Varying a nanobody against a bacterial DUF1540 protein

An aspartate in a cysteine-rich stretch of loop is the landmark of this site, with the starting nanobody's CDR1 and CDR2 gathered around it. The target is a bacterial DUF1540 domain-containing protein, possibly a single domain of it. All the structures and binding effects described here are computed, and none has been measured.

Target: MSELTCGVSNCTYNKDCCCCKGDIMVGGKHACDCDNTCCESFHKRSGDSFTSAVSHPSKTISIDCEAVKCVYNSDYRCHADHVDIKGGNAGTSMETLCATFKEK

Starting nanobody: QVQLQESGGGLVQPGGSLRLSCAASGTISLEYRTGWYRQAPGKERELVASIKRDGSTEYAESVEGRFTISRDNVKNTLYLQMNSLKPEDTAMYYCRDLLHDSWGQGTQVTVSS

Co-folded model of the target and the binder:
Amino acid sequence: MSELTCGVSNCTYNKDCCCCKGDIMVGGKHACDCDNTCCESFHKRSGDSFTSAVSHPSKTISIDCEAVKCVYNSDYRCHADHVDIKGGNAGTSMETLCATFKEK
Amino acid sequence: QVQLQESGGGLVQPGGSLRLSCAASGTISLEYRTGWYRQAPGKERELVASIKRDGSTEYAESVEGRFTISRDNVKNTLYLQMNSLKPEDTAMYYCRDLLHDSWGQGTQVTVSS
Repeated sequence: MSELTCGVSNCTYNKDCCCCKGDIMVGGKHACDCDNTCCESFHKRSGDSFTSAVSHPSKTISIDCEAVKCVYNSDYRCHADHVDIKGGNAGTSMETLCATFKEK
Repeated sequence: QVQLQESGGGLVQPGGSLRLSCAASGTISLEYRTGWYRQAPGKERELVASIKRDGSTEYAESVEGRFTISRDNVKNTLYLQMNSLKPEDTAMYYCRDLLHDSWGQGTQVTVSS
């Protein structure tokens, strides 16, 4: 479990810079830097149609991660103490990134 | 704190061209994913073009073939070459640095016939 700060304020799961989904998937199978990562769990908010589908926001979250070159990745799982997701006003997941990524 | 400064906007006739510039100052480097967004009155801010560290680019379908994004890492400056401008391109154009979640103040582009 990692502490999460999510700057993607227009994601349907974002509440107060926390994630209400409970777990997320970070993409970037071949990423060698943060620029080629993304939050694959992003879903663009459309009206308020989905913000309450998950229970309470949590500071800690389970993070699955495809970015196997990240020092924090072990067995497709993130073990960083804190994870920052960037990409406010994203239209798609490809406009987001994991700013915590650090190459081995 | 990041300071991004856009310039190059203005009034232009349909079919004309403009080149936007975005200069970064302070500790911010435009070497990671950066891009241009635009916001027309009454609409949401939308991605126009982006460029990654490796130089790969992405364009909104509405501007593909007409706009070209580029970057000069020595000058720490992002550019948007806009050709064949249409009235639909009228908007405030913003520079974005994704890693620092930073925006410029915007530069107005107005295309009127």

Numbering runs sequentially along each chain, with no antibody scheme. The aspartate is target Asp35, which forms a salt bridge with the binder's Arg33. CDR3 lies against target Glu95, Leu97 and Ala99 and beside the loop from Lys86 to Asn89. The framework joins in, with binder Tyr37 hydrogen-bonded to target Glu95 and binder Glu44 paired with target Lys44. Every mutation is in the binder, and each variant is compared with the reference, the best design up to that point.

D101T, in CDR3, ranks lower than the starting design. Asp101 only grazes target Gly7, Lys86 and Gly88, yet with threonine the complex cannot be placed reliably. Such light contact explains little, though losing a negative charge near Lys86 may matter.

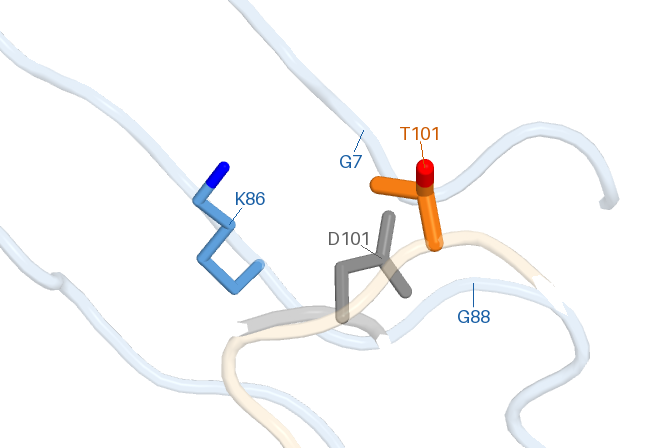
D101T beside target Gly7, Lys86 and Gly88, with the old side chain in gray, the new one in orange and target residues in blue. Dashes in these pictures mark polar contacts in a single prediction; some don't hold up in repeat predictions, and the text doesn't count them.

L98W, also in CDR3, ranks much higher and becomes the reference. Leu98 rests against target Glu95 and Leu97. Tryptophan keeps the Leu97 contact and hydrogen-bonds to the Glu95 backbone, plausibly because the indole offers a broad nonpolar face and an NH donor together. Elsewhere, binder Lys52 settles against target Asp35, while binder Arg33 gives up its salt bridge to Asp35 and a hydrogen bond to the target Thr37 backbone. That salt bridge appears to be dispensable.

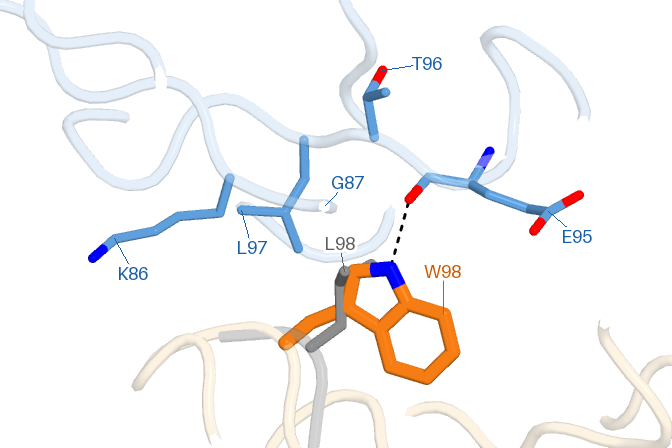
L98W with target Glu95, Thr96 and Leu97, and Lys86 and Gly87.

With D101E the design ranks higher again, and the mutation is carried forward. Glutamate stays against target Lys86, as aspartate does in the Trp98 design, and adds hydrogen bonds to the backbone of target Gly87 and Gly88. The extra methylene probably helps the carboxylate reach amides that these glycines leave exposed. The binder's Leu99 also gains a backbone hydrogen bond to Lys86.

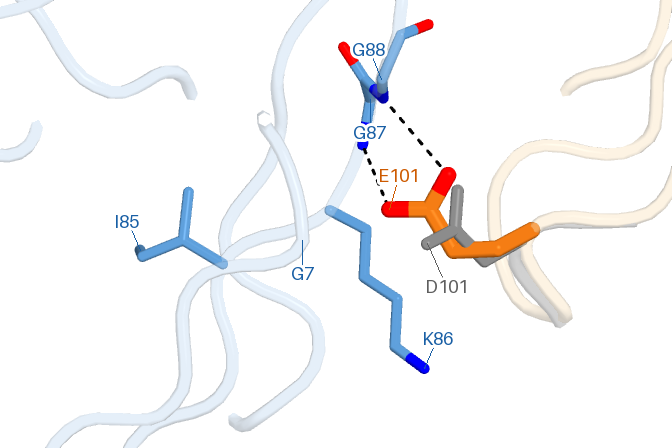
D101E beside target Gly7 and the segment from Ile85 to Gly88.

W98E ranks far lower. The tryptophan's hold on target Glu95 and Leu97 gives way to a model with no dependable binding position. A carboxylate seems a poor partner here, since it cannot donate to a backbone carbonyl and would sit near both a leucine and another acid.

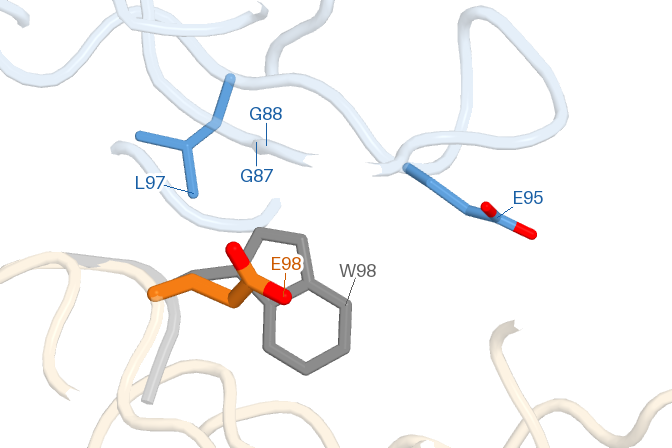
W98E with target Gly87, Gly88, Glu95 and Leu97.

L99G, one step along CDR3, also ranks much lower. Leu99 covers target Ala99 and bonds through its backbone to target Lys86, whereas the glycine variant has no trustworthy docking. Removing the side chain takes away nonpolar surface and may also loosen the loop that carries Trp98.

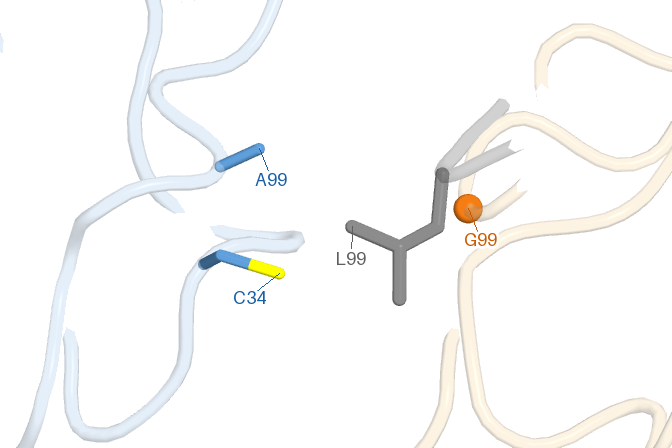
L99G near target Cys34 and Ala99.

In CDR2, D54T ranks lower. Asp54 just brushes target Asn36, and threonine brushes Asn36 and target Asp33. These marginal contacts do not account for the drop.

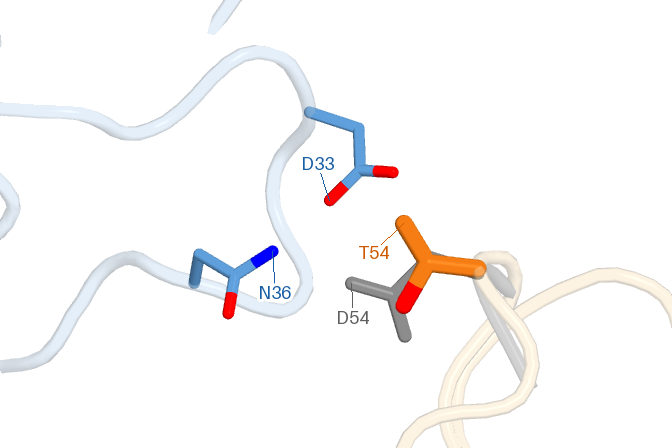
D54T near target Asp33 and Asn36.

W98Y ranks far below the reference. With tyrosine, the prediction finds no convincing arrangement to replace the one in which Trp98 engages target Glu95 and Leu97. Tyrosine is aromatic and can donate a hydrogen bond, so the size of the indole and the position of its donor are likely to count too.

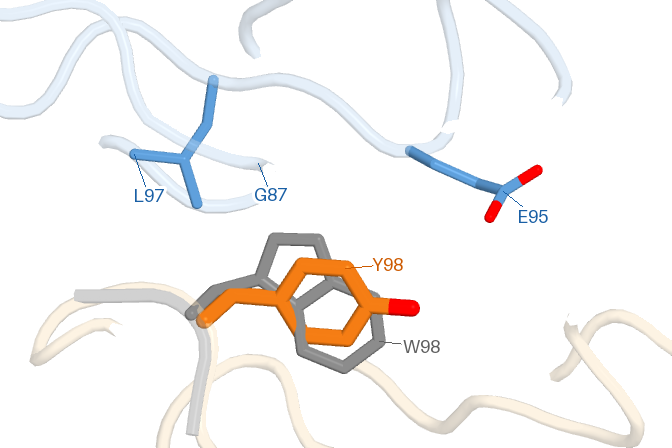
W98Y with target Gly87, Glu95 and Leu97.

Y32H, in CDR1, ranks higher and gives the next reference. Tyr32 leans on target Cys34 and Asp35. Histidine lets go of Cys34 but stays against Asp35 and hydrogen-bonds to it. The compact imidazole presumably presents a donor at a distance that suits the aspartate better than tyrosine's distant hydroxyl does.

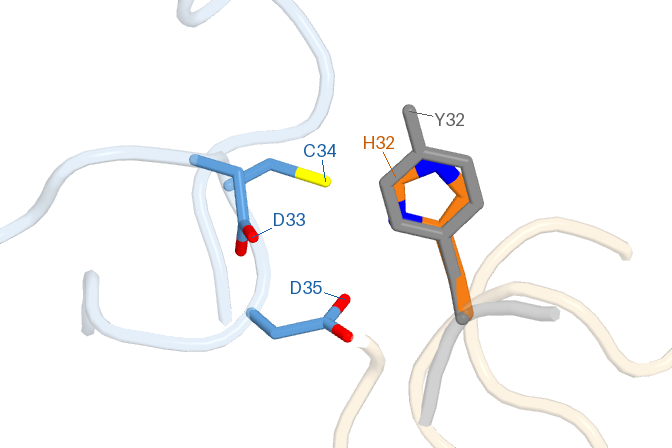
Y32H against target Asp33, Cys34 and Asp35.

The W98F variant ranks much lower. Phenylalanine touches target Glu95 but loses both the hydrogen bond to its backbone and the contact with target Leu97. The backbone bond from binder Leu99 to target Lys86 goes as well. A smaller ring with no donor apparently cannot do either of the indole's jobs.

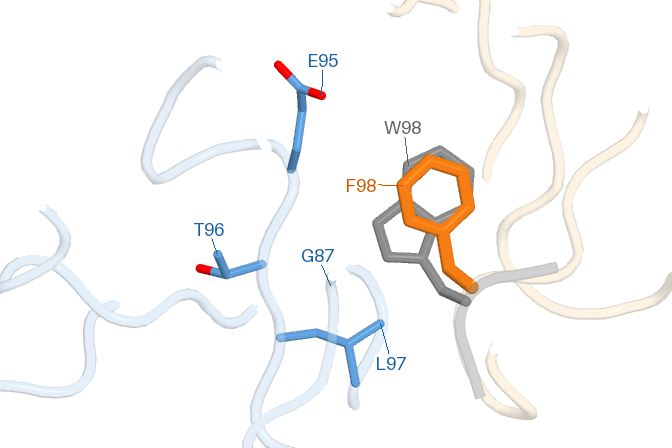
W98F with target Gly87, Glu95, Thr96 and Leu97.

Together, R53K in CDR2 and E101R in CDR3 rank far lower. In the reference, Arg53 bonds through its backbone to target Asp35 and Glu101 holds the target's Lys86 to Gly88 loop, but the double variant's placement is uncertain. Reversing the charge beside Lys86 is the likelier cause, although this pair cannot separate the two mutations.

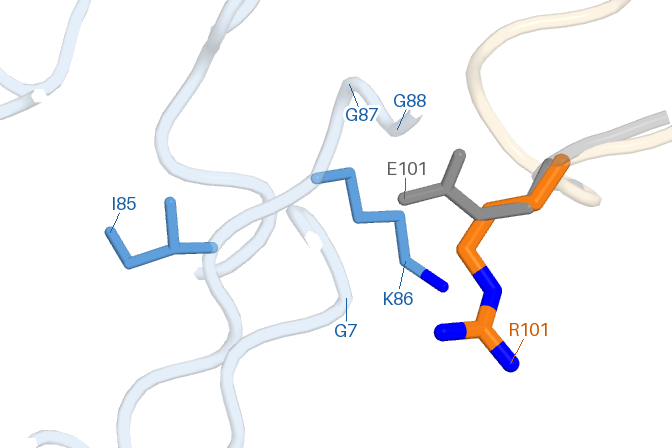
E101R, with the variant overlaid on the earlier design's pose, beside target Gly7 and Ile85 to Gly88.

W98R likewise ranks far lower. No reliable complex emerges, so nothing can be seen to replace the tryptophan's contacts with target Glu95 and Leu97. Arginine has donors and a charge opposite to that of Glu95, but it probably lacks the rigid nonpolar surface that suits this spot.

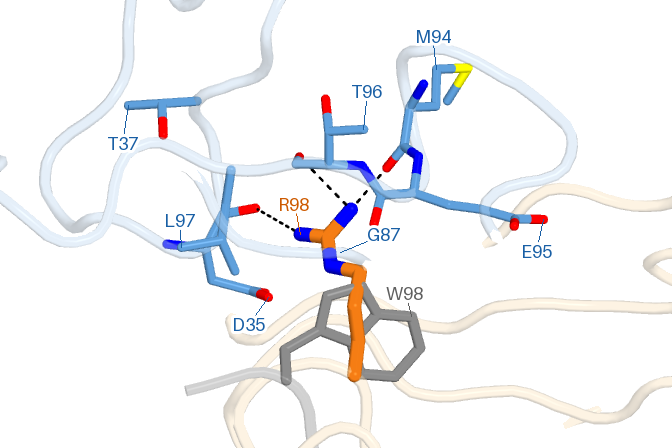
W98R among target Asp35, Thr37, Gly87 and Met94 to Leu97.

Combining R33K in CDR1 with L99F in CDR3 gives a design that ranks lower. Lysine keeps the arginine's contacts with target Asp35 and the Met94 backbone, and phenylalanine keeps the leucine's with target Cys34, Lys86 and Ala99. The differences lie next door, where binder His32 leaves Asp35 for Cys34 and binder Trp98 adds contact with target Glu95. The lost histidine hydrogen bond may be the cost, but neither mutation can be singled out.

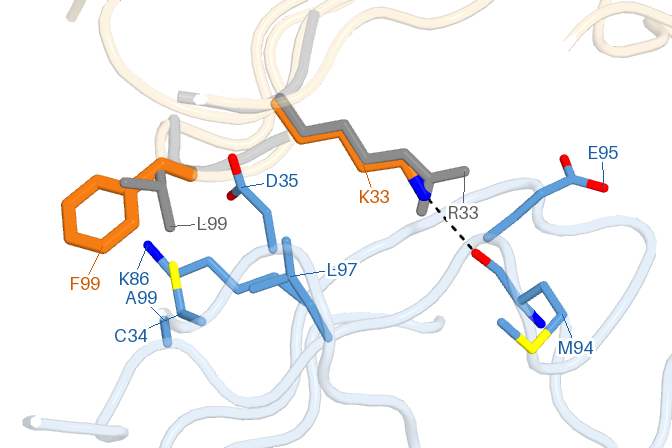
R33K and L99F with target Cys34, Asp35, Lys86, Met94, Glu95, Leu97 and Ala99.

E101Y ranks much lower. Glutamate lies along target Lys86 and bonds to the Gly87 and Gly88 backbone, while tyrosine leaves the docking unresolved. As with threonine and arginine, the simplest reading is that this loop prefers a carboxylate.

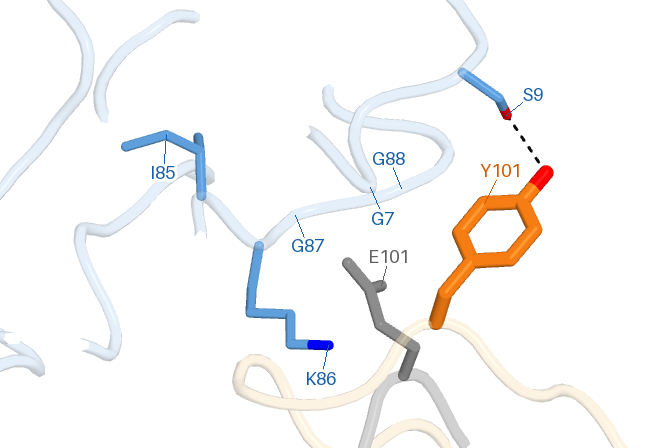
E101Y beside target Gly7, Ser9 and Ile85 to Gly88.

R53N ranks about level with the reference, which stays in place. Asparagine preserves the backbone hydrogen bond to target Asp35 and adds contact with target Asp33, while binder His32 loses its bond to Asp35. Position 53 works through its main chain here, which may be why it tolerates so different a side chain.

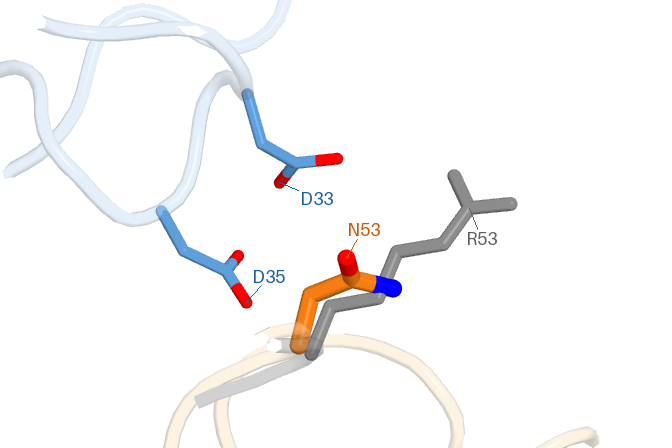
R53N near target Asp33 and Asp35.

The pairing of R53K with R96K, in CDR3, ranks higher, and both mutations enter the reference. Lys53 keeps the backbone bond to target Asp35. Lys96 rests against target Gly87, where arginine bonds to the Gly88 backbone. Binder Arg33 gains contact with target Leu97, and binder Leu99 loses its bond to Lys86. The interface may simply settle better around the slimmer side chains, but the contacts give no clear reason, and the credit belongs to the pair.

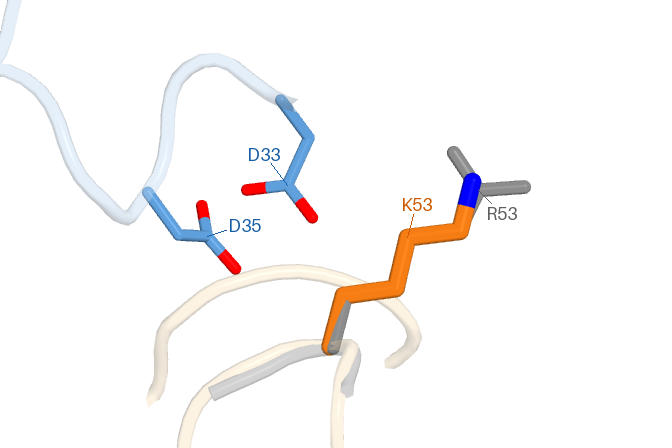
R53K near target Asp33 and Asp35.

L99A ranks lower. Alanine recovers the backbone hydrogen bond to target Lys86 but gives up the leucine's contact with target Ala99. Binder His32 also slips from target Asp35 toward Cys34, and binder Glu101 comes away from Lys86. Taken with the glycine result, this suggests that nonpolar bulk at position 99 is worth more than the backbone bond.

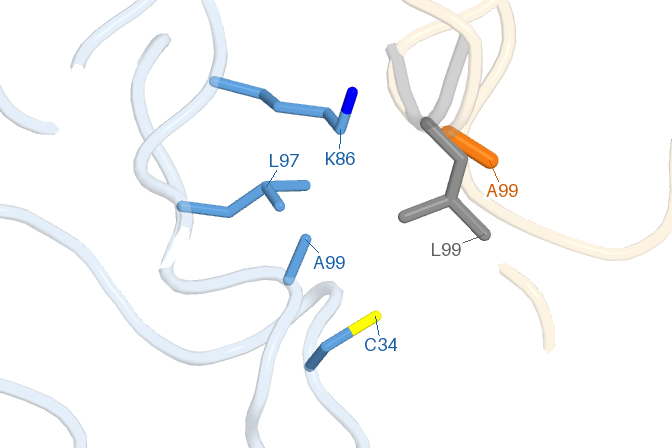
L99A with target Cys34, Lys86, Leu97 and Ala99.

R33I ranks far lower. Isoleucine retains the contacts with target Asp35 but neither touches target Leu97 nor bonds to the Met94 backbone. Binder Tyr37 and Trp98 both lose their hydrogen bonds to target Glu95, although Trp98 still touches it, and binder Lys96 shifts from target Gly87 to a bond with Gly88. A long side chain tipped with a donor seems necessary to span the gap from Asp35 to Met94 and steady the surrounding contacts.

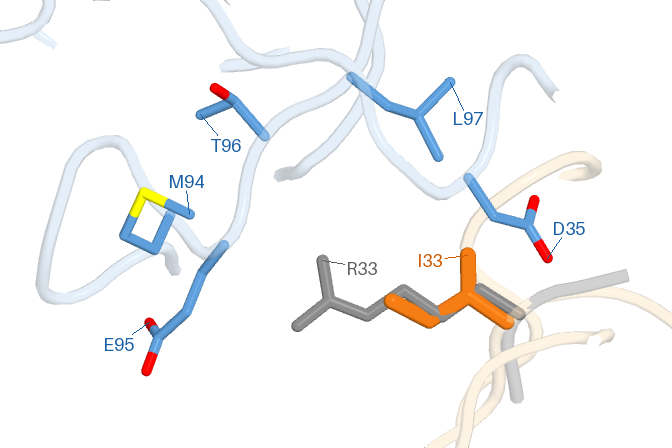
R33I with target Asp35 and Met94 to Leu97.

Reverting two positions with K53R and E101D ranks lower. Arg53 makes the same backbone bond to target Asp35. Asp101 still bonds to the target Gly87 and Gly88 backbone and touches Lys86, but fits less closely against Gly87, and binder Arg33 loses target Leu97. The result agrees with the earlier preference for glutamate, though it shows that aspartate can make those hydrogen bonds too, and either reversion could contribute.

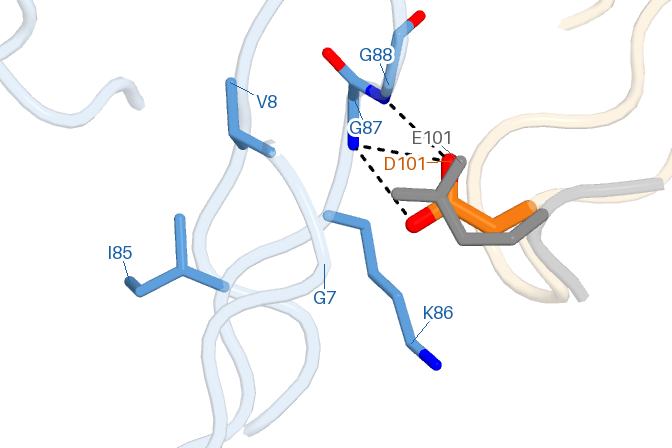
E101D beside target Gly7, Val8 and Ile85 to Gly88.

The best design overall carries Y32H, R53K, R96K, L98W and D101E. It ranks far higher than the starting nanobody, and its interface is predicted with confidence.

Final nanobody: QVQLQESGGGLVQPGGSLRLSCAASGTISLEHRTGWYRQAPGKERELVASIKKDGSTEYAESVEGRFTISRDNVKNTLYLQMNSLKPEDTAMYYCKDWLHESWGQGTQVTVSS

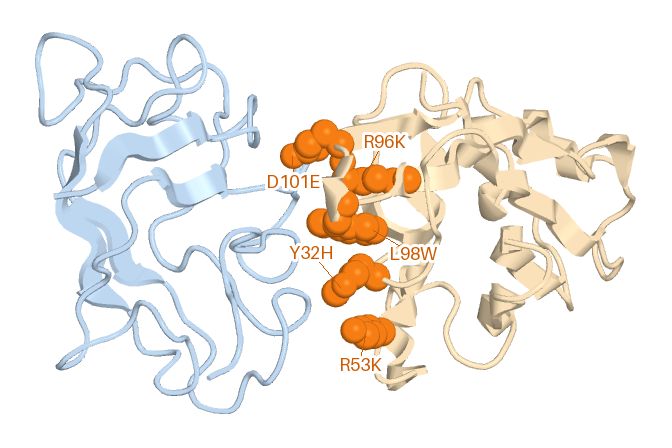
The whole final complex, with the target in pale blue, the binder in pale orange and the side chains that differ from the start as orange spheres.

Against this target, the predictions favor above all a tryptophan at binder position 98, lying against target Leu97 and bonding to the Glu95 backbone. Beside it they favor a substantial nonpolar residue at 99, such as leucine, to cover target Ala99, and a glutamate at 101 for the Lys86 to Gly88 loop. Around target Asp35 they prefer histidine at 32 and a long donor at 33, best supported as arginine, that also reaches the Met94 backbone. Position 53 is more forgiving, and lysines at 53 and 96 are favored as a pair. The framework's Tyr37, Glu44, Leu47 and Trp103 contact the target in both the starting and final models but remain untested.

The changes to avoid, by the same predictions, are smaller aromatics or charged residues at 98, glycine or alanine at 99, loss of the acid at 101, isoleucine at 33 and threonine at 54. Much of the modelled recognition involves the target's exposed backbone, so the reach and shape of a side chain appear to matter at least as much as its charge.